# Shaping a minibinder against an AbiV family protein

The target was an AbiV family abortive infection protein from Alphaproteobacteria. Its binding site combined a largely nonpolar helical surface with neighbouring loops rich in acidic and polar side chains.

Target sequence: MEAKLLKCLVIRNDLAEAALEIRNKGLYLAIAHLKTAFIGFHNLSDFETSIRLLYKDHRELSAGYAAIAPAVEFFSYLRNKFTGHLTDELLHKAIEWKPELLLTLDREHDASVVLIYNFWILETAINSYVDPDEKHKLFGTETDFNHPPDKDRFVETLLTTLDGAVAFLQSVEAALKTLVTVPEDNLELWKKAGLTDFAYIKGKKR

The starting design was a minibinder of 71 residues: GLAELAEKFRLRLAAFQALLPATDDYYYNADQGELGERDKERFEAAQEEYSIRRREFRKVAKEVKREEERQ

Predicted starting complex, target first:
């Protein structure tokens, strides 16, 4: 229960900080915070699976997550496709539909040009989230960040989902705090801490 | 036809070439702490122009493909 509470607090703080920064800076100045949000949503999705036992005694938690689950799945997908490995397949698709990217490859590349690349690659990942009928699974239509209504829809969805996720995690935090016992201070606790050695942490299942 | 497709491509490319300096100015002014509403509006206008020309190009490209498939 202590590890679950620690994980809950870390994920909530990461998502809350990302929401604050995206609101304050706006989409185009917040690429690092977008990536933080996508990682946080991926971690949230994994964490939610690990705490479903709580729904038995806290049924409102299940409804709270259900309201944001489709969007969380989408943003977790973006963590996998955009924030992760930047696969050649994704980059080839970005070039395919916006070949203007090629016209800038022989220029000096300052941070602003590279940020354009980031956003067009992100746009490509967004537009690849389609069903077999090539209809976007969340929005129903294509997203063009150069078109303000599409950009605003993406940002509003992201911020609304961040707020919902923070609220969900706050409720989970309250539930977990009823189950956690702070240990009494004793010599064995501190002796174990003083004798702790480190080994390579194997496996992904943390 | 192909002549219309070539014209829409030319307009799309011109809009992209205008978008680059608008983007550079936006990030430069943000970095200097001098990003004003006029800078944001200029950037958004350049983005919208590019979006319009890309959509027009795509529309004509689909019409050309459809005509070729009928022949």
């Amino acid at each position: 229960m202590e590890a679950k509470l620690l994980k809950c607090l870390v994920i909530r703080n990461d998502l809350a900080e990302a929401a604050l920064e995206i609101r304050n800076k706006g989409l185009y100045l917040a690429i690092a915070h977008l990536k933080t949000a996508f990682i946080g949503f991926h971690n949230l999705s994994d964490f939610e699976t690990s705490i479903r036992l709580l729904y038995k005694d806290h049924r409102e938690l299940s409804a709270g997550y259900a309201a944001i689950a489709p969007a969380v799945e989408f943003f977790s997908y973006l963590r996998n496709k955009f924030t992760g490995h930047l696969t050649d397949e994704l980059l080839h698709k970005a070039i395919e539909w916006k070949p203007e990217l090629l016209l800038t490859l022989d220029r000096e590349h300052d941070a602003s040009v590279v940020l354009i690349y980031n956003f067009w690659i992100l746009e490509t990942a967004i537009n690849s989230y389609v069903d077999p009928d090539e209809k976007h699974k969340l929005f129903g239509t294509e997203t063009d960040f150069n078109h303000p209504p599409d950009k605003d829809r993406f940002v509003e969805t992201l911020l609304t989902t961040l707020d919902g996720a923070v609220a969900f995690l706050q409720s989970v935090e309250a539930a977990l705090k009823t189950l956690v016992t702070v240990p009494e201070d004793n010599l064995e606790l501190w002796k174990k801490a003083g004798l702790t050695d480190f080994a390579y942490i194997k496996g992904k299942k943390r | 036809g192909l002549a219309e497709l070539a014209e829409k491509f030319r307009l799309r490319l011109a809009a992209f070439q205008a978008l680059l300096p608008a983007t550079d100015d936006y990030y430069y002014n943000a970095d200097q702490g001098e990003l004003g509403e006029r800078d944001k509006e200029r950037f958004e206008a350049a983005q919208e122009e590019y979006s319009i020309r890309r959509r027009e190009f795509r529309k004509v490209a689909k019409e050309v493909k459809r005509e070729e498939e009928r022949q």

Every structure and effect described here was computed, and none came from an experimental measurement.

## The centre of the interface

The binder laid two helices across the site. Helix 1 carried Arg12, Phe16 and Tyr27 along the target's helical surface, while helix 2 brought Gln47, Tyr50 and Ser51 up to the target loop around Asn146. Each mutant was made from the best design so far, called the working design, and compared with it.

The first mutant had tryptophan in place of both Leu13 and Glu44, and histidine in place of Tyr50. Predicted affinity was far lower, and no reliable binding arrangement emerged. Tyr50 had hydrogen-bonded to target Glu100 and rested against target Trp120 and Asn146, which the shorter histidine may have been unable to reach together. Leu13 had only grazed target Leu103 and Glu44 had no steady partner, although added bulk at either position could also have interfered.

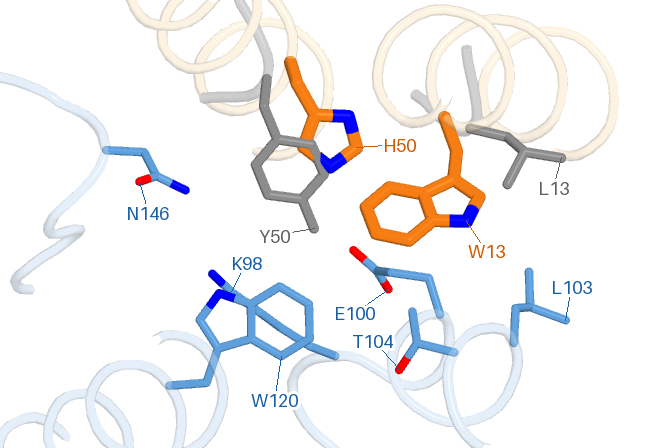
Histidine in place of Tyr50 and tryptophan in place of Leu13, with old side chains gray, new ones orange, and target residues including Glu100, Leu103 and Trp120 blue. These views use one predicted model apiece and draw its polar contacts as dashes; some don't hold up in repeat predictions, and the text doesn't count them.

Phenylalanine in place of Leu19, lysine in place of Glu44 and glutamate in place of Gln47 had a strongly negative predicted effect. The binder could not be placed with confidence. Gln47 had lain against target Tyr28 and Asn146, hydrogen-bonding to the tyrosine. Glutamate kept that shape but brought a negative charge toward an acidic loop, a plausible liability. Leu19 on helix 1 had made only marginal contact with target Trp120 and Asn146.

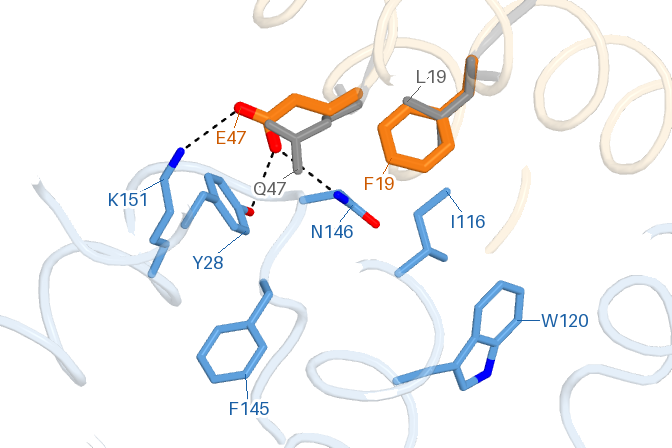
Glutamate in place of Gln47 and phenylalanine in place of Leu19, near target Tyr28, Trp120 and Asn146.

With arginine in place of Phe16 and tryptophan in place of Gln47, predicted affinity was much lower and the modelled complex was uncertain. Phe16 had nestled among target Glu100, Leu103, Thr104 and Trp120, where a charged group was probably costly to bury. The bulky tryptophan may also have fitted poorly where glutamine had bonded to target Tyr28.

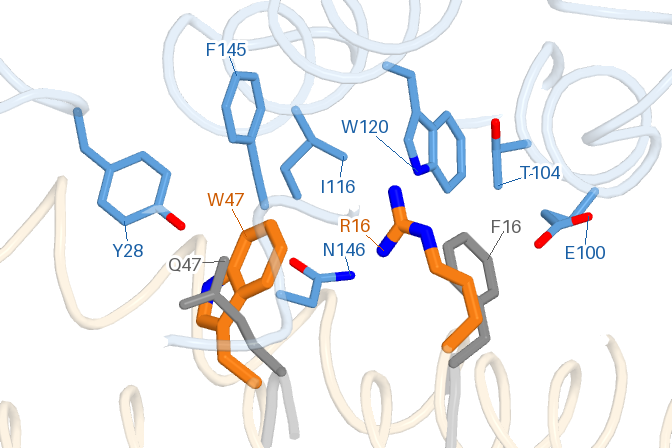
Arginine in place of Phe16 and tryptophan in place of Gln47, with target Tyr28, Glu100, Trp120 and Asn146.

The next mutant put tyrosine in place of Arg12 and asparagine in place of Thr23, both on helix 1. The predicted effect was large and negative, leaving no dependable structure. Arg12 had formed a salt bridge with target Glu100 and a hydrogen bond to the backbone of target Trp97, and tyrosine could not supply its charge. Asparagine, meanwhile, lacked the methyl group that presumably suited Thr23 to its partner, target Ile116.

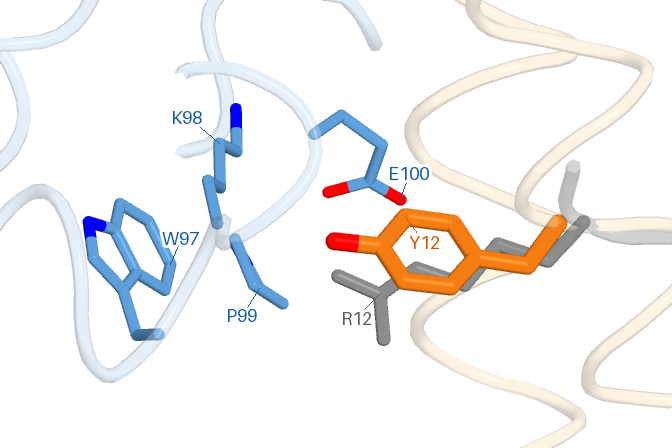
Tyrosine in place of Arg12, overlaid on the working design's pose beside target Trp97 and Glu100.

## The charged rim

Arginine in place of Asp24 and asparagine in place of Arg55 gave higher predicted affinity, and this mutant became the working design. Asp24 on helix 1 had hydrogen-bonded to target Ser112 but sat near the like charge of target Asp110. Arginine only brushed these residues, suggesting that relief of repulsion mattered more than any new bond. On helix 2, positions 54 and 55 lost their salt bridges to target Asp144, and Arg54 settled against target Lys98. Binder Phe16 also drew away from target Leu103.

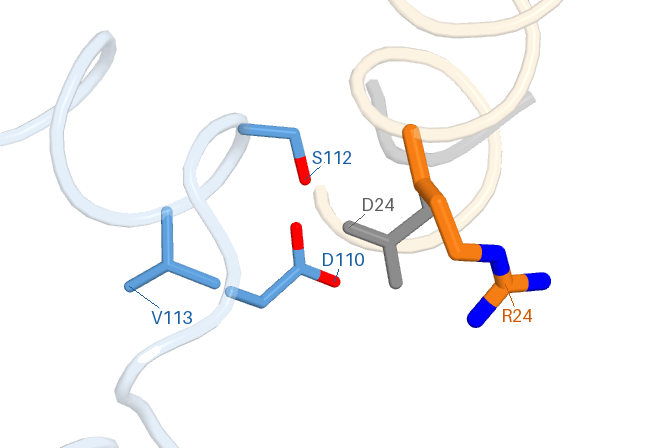
Arginine in place of Asp24, with target Asp110, Ser112 and Val113.

Phenylalanine in place of Tyr26, leucine in place of Asp39 and glutamine in place of Arg54 came next. The predicted effect was positive, and all three changes were carried forward. Arg54 had touched target Trp97 and Lys98, putting positive charges close together, whereas neutral glutamine hydrogen-bonded to that lysine. This exchange offered a likely explanation, though it was not tested alone. Phe26 retained contact with target Leu29 but left target Tyr28, and position 39 stayed clear of the target. Elsewhere, binder Leu13 met target Leu103, and the binder's own Tyr28 met target Asp110.

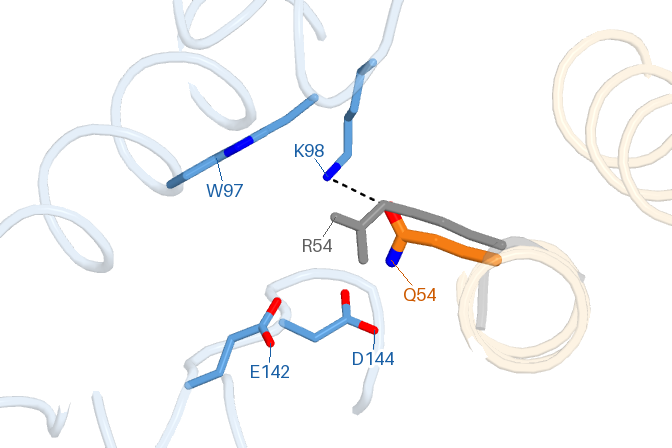
Glutamine in place of Arg54, with target Trp97, Lys98, Glu142 and Asp144.

## The helical surface and the adjoining loop

For valine in place of Arg12, phenylalanine in place of Leu13 and asparagine in place of Tyr27, predicted affinity was far lower. No trustworthy complex was obtained. Tyr27 had covered target Leu29, Ala111 and Ser112, a patch that a small polar amide probably could not fill. Valine could not reproduce the polar bonds of Arg12, and phenylalanine needed more room than the leucine beside target Leu103.

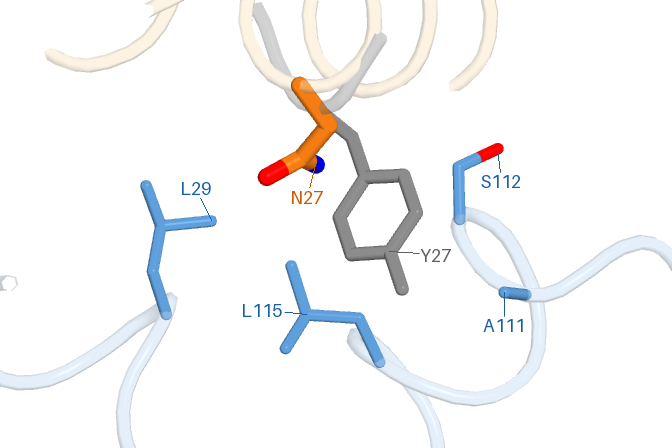
Asparagine in place of Tyr27, overlaid on the working design's pose near target Leu29, Ala111 and Ser112.

Lysine in place of Arg12, together with aspartate in place of Ser51, had a strongly negative predicted effect and left the binder's position unresolved. Lysine preserved the charge but lacked the broad guanidinium group of the arginine that had engaged target Trp97 and Glu100. Ser51 had hydrogen-bonded to target Asp144, so aspartate probably set one carboxylate against another. Either change could have been responsible.

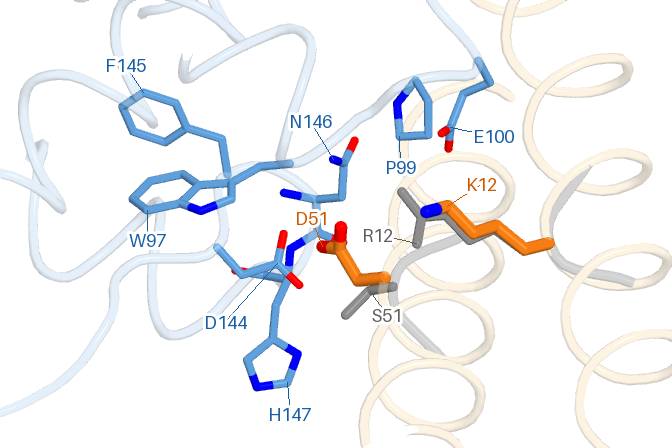
Lysine in place of Arg12 and aspartate in place of Ser51, overlaid on the working design's pose with target Trp97, Glu100 and Asp144.

On helix 2, arginine in place of both Glu49 and Asn55, with alanine in place of Lys59, left predicted affinity about the same. The changes were not kept. Positions 49 and 59 had no steady target contact before or after. Arg55 regained its salt bridge to target Asp144 and binder Gln47 bonded to target Asn146, but binder Leu20 and Tyr50 parted from target Thr104 and Asn146, respectively. Gains and losses may have cancelled.

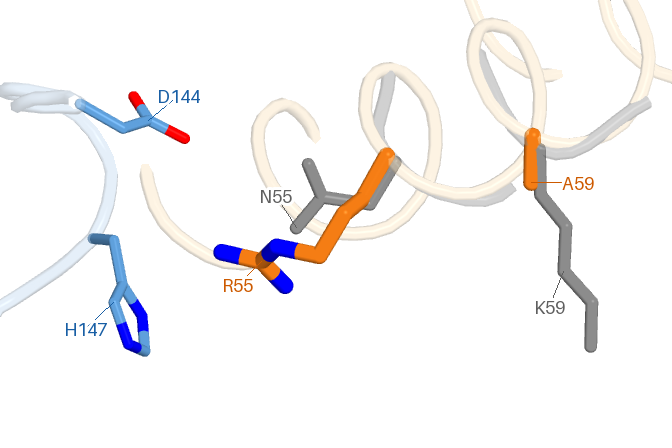
Arginine in place of Asn55 and alanine in place of Lys59, with target Asp144 and His147.

Another mutant combined glutamine in place of Arg12, isoleucine in place of Phe16 and tyrosine in place of Glu48. Its predicted affinity was much lower. Gln12 hydrogen-bonded to target Glu100, but the salt bridge and the bond to target Trp97 were gone. Ile16 still touched Glu100 yet fell short of target Thr104 and Trp120, suggesting that the ring's reach mattered. On helix 2, Tyr48 only skimmed the loop, losing the backbone hydrogen bond that Glu48 had made with target Asn146.

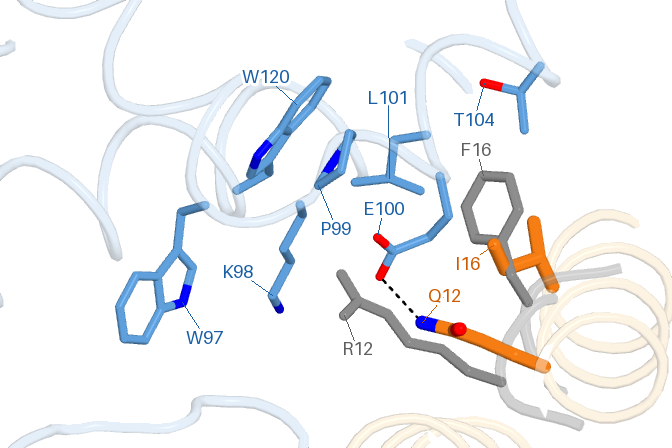
Isoleucine in place of Phe16 and glutamine in place of Arg12, among target Trp97, Glu100, Thr104 and Trp120.

With tyrosine in place of both Phe9 and Leu13, and lysine in place of Gln47, the predicted effect was roughly neutral, so the working design stood. On helix 1, position 9 lost contact with target Pro99, while Tyr13 reached target Glu100 as well as Leu103. Lys47 gave up the hydrogen bond to target Tyr28 but still lay along that ring and target Asn146. That bond therefore seemed dispensable, at least in this combination.

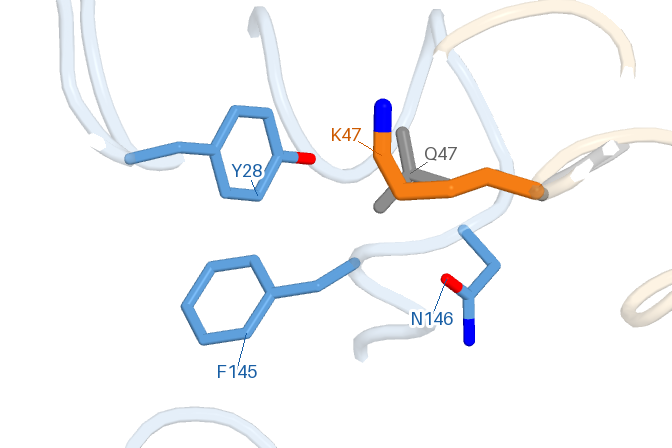
Lysine in place of Gln47, beside target Tyr28, Phe145 and Asn146.

Lysine in place of Phe9 and arginine in place of both Glu48 and Asn55 produced higher predicted affinity, making this the new working design. Arg48 leaned on target Pro148 instead of bonding through its backbone to target Asn146, which now hydrogen-bonded to binder Gln47. Lys9 had no steady partner, Arg55 merely grazed target His147, and binder Gln54 lost its bond to target Lys98. The contacts did not clearly explain the gain, though added positive charge may have complemented the acidic site.

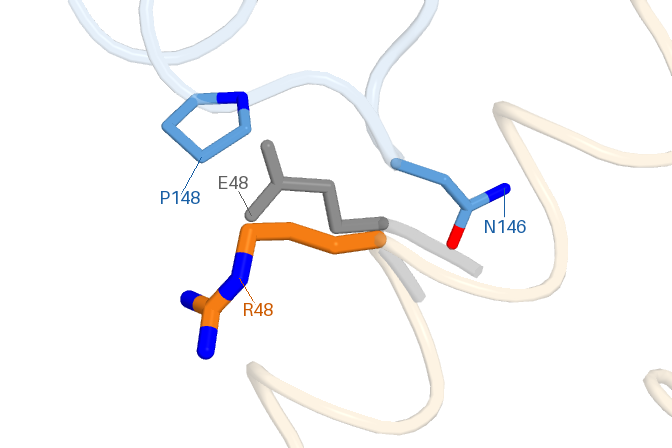
Arginine in place of Glu48, with target Asn146 and Pro148.

Asparagine in place of both Gln47 and Ser51, with aspartate in place of Arg55, had a large negative predicted effect. The shorter Asn47 still bonded to target Asn146 but no longer reached target Tyr28. Asn51 preserved the hydrogen bond to target Asp144, while Asp55 placed a like charge near that same residue. Lost packing and new repulsion were thus the likelier causes.

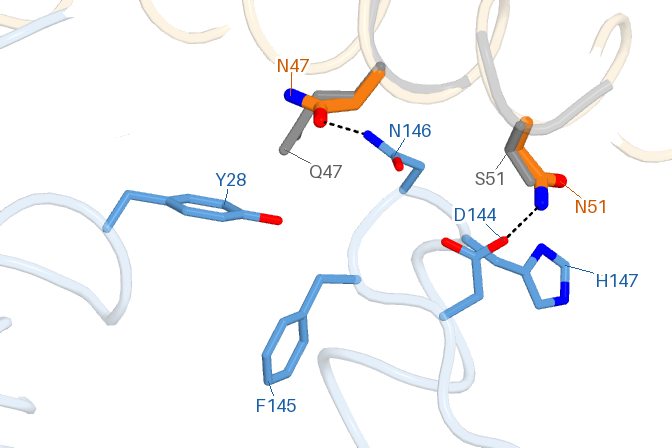
Asparagine in place of Ser51 and Gln47, near target Tyr28, Asp144, Asn146 and His147.

## The aromatic contacts

When the binder carried arginine in place of both Phe26 and Tyr27, and leucine in place of Arg55, predicted affinity was far lower. No convincing bound structure appeared. Both rings had lain against target Leu29, a nonpolar side chain probably ill suited to charged partners. Position 55 had little direct contact to lose, although leucine removed a positive charge near the acidic loop.

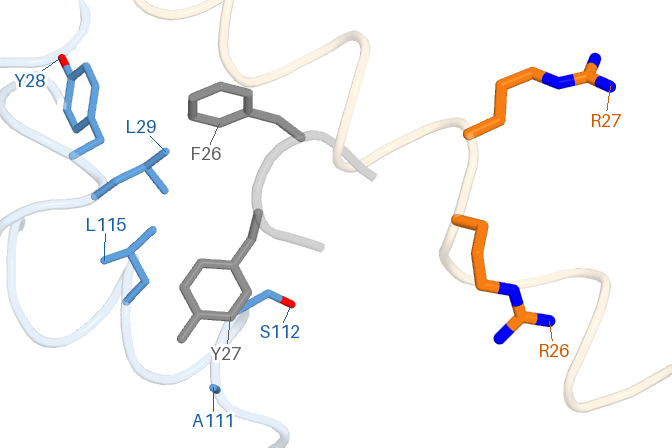
Arginine in place of Tyr27 and Phe26, overlaid on the working design's pose with target Tyr28, Leu29 and Leu115.

Tryptophan in place of Phe16 and glutamate in place of Tyr50 had a negative predicted effect. Trp16 kept the old contacts and extended to target Ile116 and Tyr117. Glu50 formed a salt bridge with target Lys98 and a hydrogen bond with target Asn146, but left target Trp120 and sat near the acidic Glu100 and Asp144 of the target. Repulsion and the missing tyrosine ring may have outweighed the new contacts.

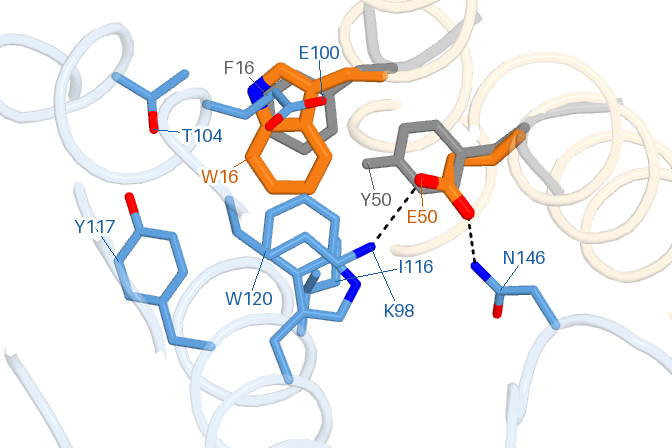
Tryptophan in place of Phe16 and glutamate in place of Tyr50, with target Lys98, Glu100, Tyr117 and Trp120.

Leucine in place of Arg12, tyrosine in place of Phe16 and methionine in place of Gln47 gave lower predicted affinity. Tyr16 retained the ring's contacts and added a hydrogen bond to target Thr104. Met47 stayed against target Tyr28 and Asn146 without bonding to either. Leu12 scarcely reached target Glu100, so the loss of arginine's polar bonds was a plausible contributor.

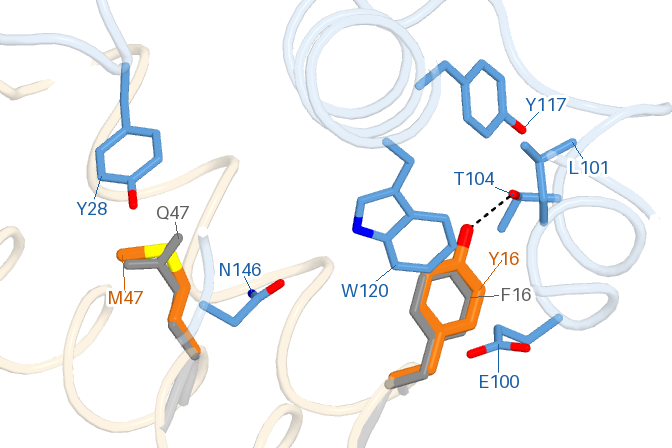
Tyrosine in place of Phe16 and methionine in place of Gln47, near target Tyr28, Thr104, Trp120 and Asn146.

## The whole interface

The best design had lysine in place of Phe9, arginine in place of Asp24 and Glu48, phenylalanine in place of Tyr26, leucine in place of Asp39 and glutamine in place of Arg54. Position 55 had returned to its original arginine. Predicted affinity was far higher than at the start, and the interface was modelled with confidence.

Final sequence: GLAELAEKKRLRLAAFQALLPATRDFYYNADQGELGERLKERFEAAQREYSIRQREFRKVAKEVKREEERQ

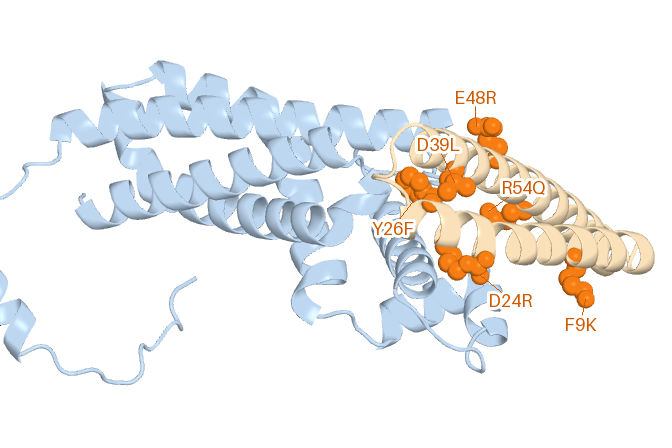
The final complex, with the target pale blue, the binder pale orange and side chains that differ from the start as orange spheres.

Because every mutant combined changes, preferences at single positions remained inferences. On helix 1, the predictions favored arginine at position 12 for target Trp97 and Glu100, phenylalanine at 16 against target Thr104 and Trp120, and aromatic rings at 26 and 27 over target Leu29. On helix 2, they favored a long glutamine, or possibly lysine, at 47 against target Tyr28 and Asn146, tyrosine at 50 for target Glu100 and Trp120, and a small hydrogen-bond donor at 51 for target Asp144.

Around the rim, the predictions favored arginine at binder positions 24 and 48, but a neutral amide at 54 near target Lys98. They disfavored replacing Arg12, exchanging the central aromatic rings for small or charged side chains, and putting acidic residues at positions 24, 47, 50, 51 or 55, near the target's own negative charges.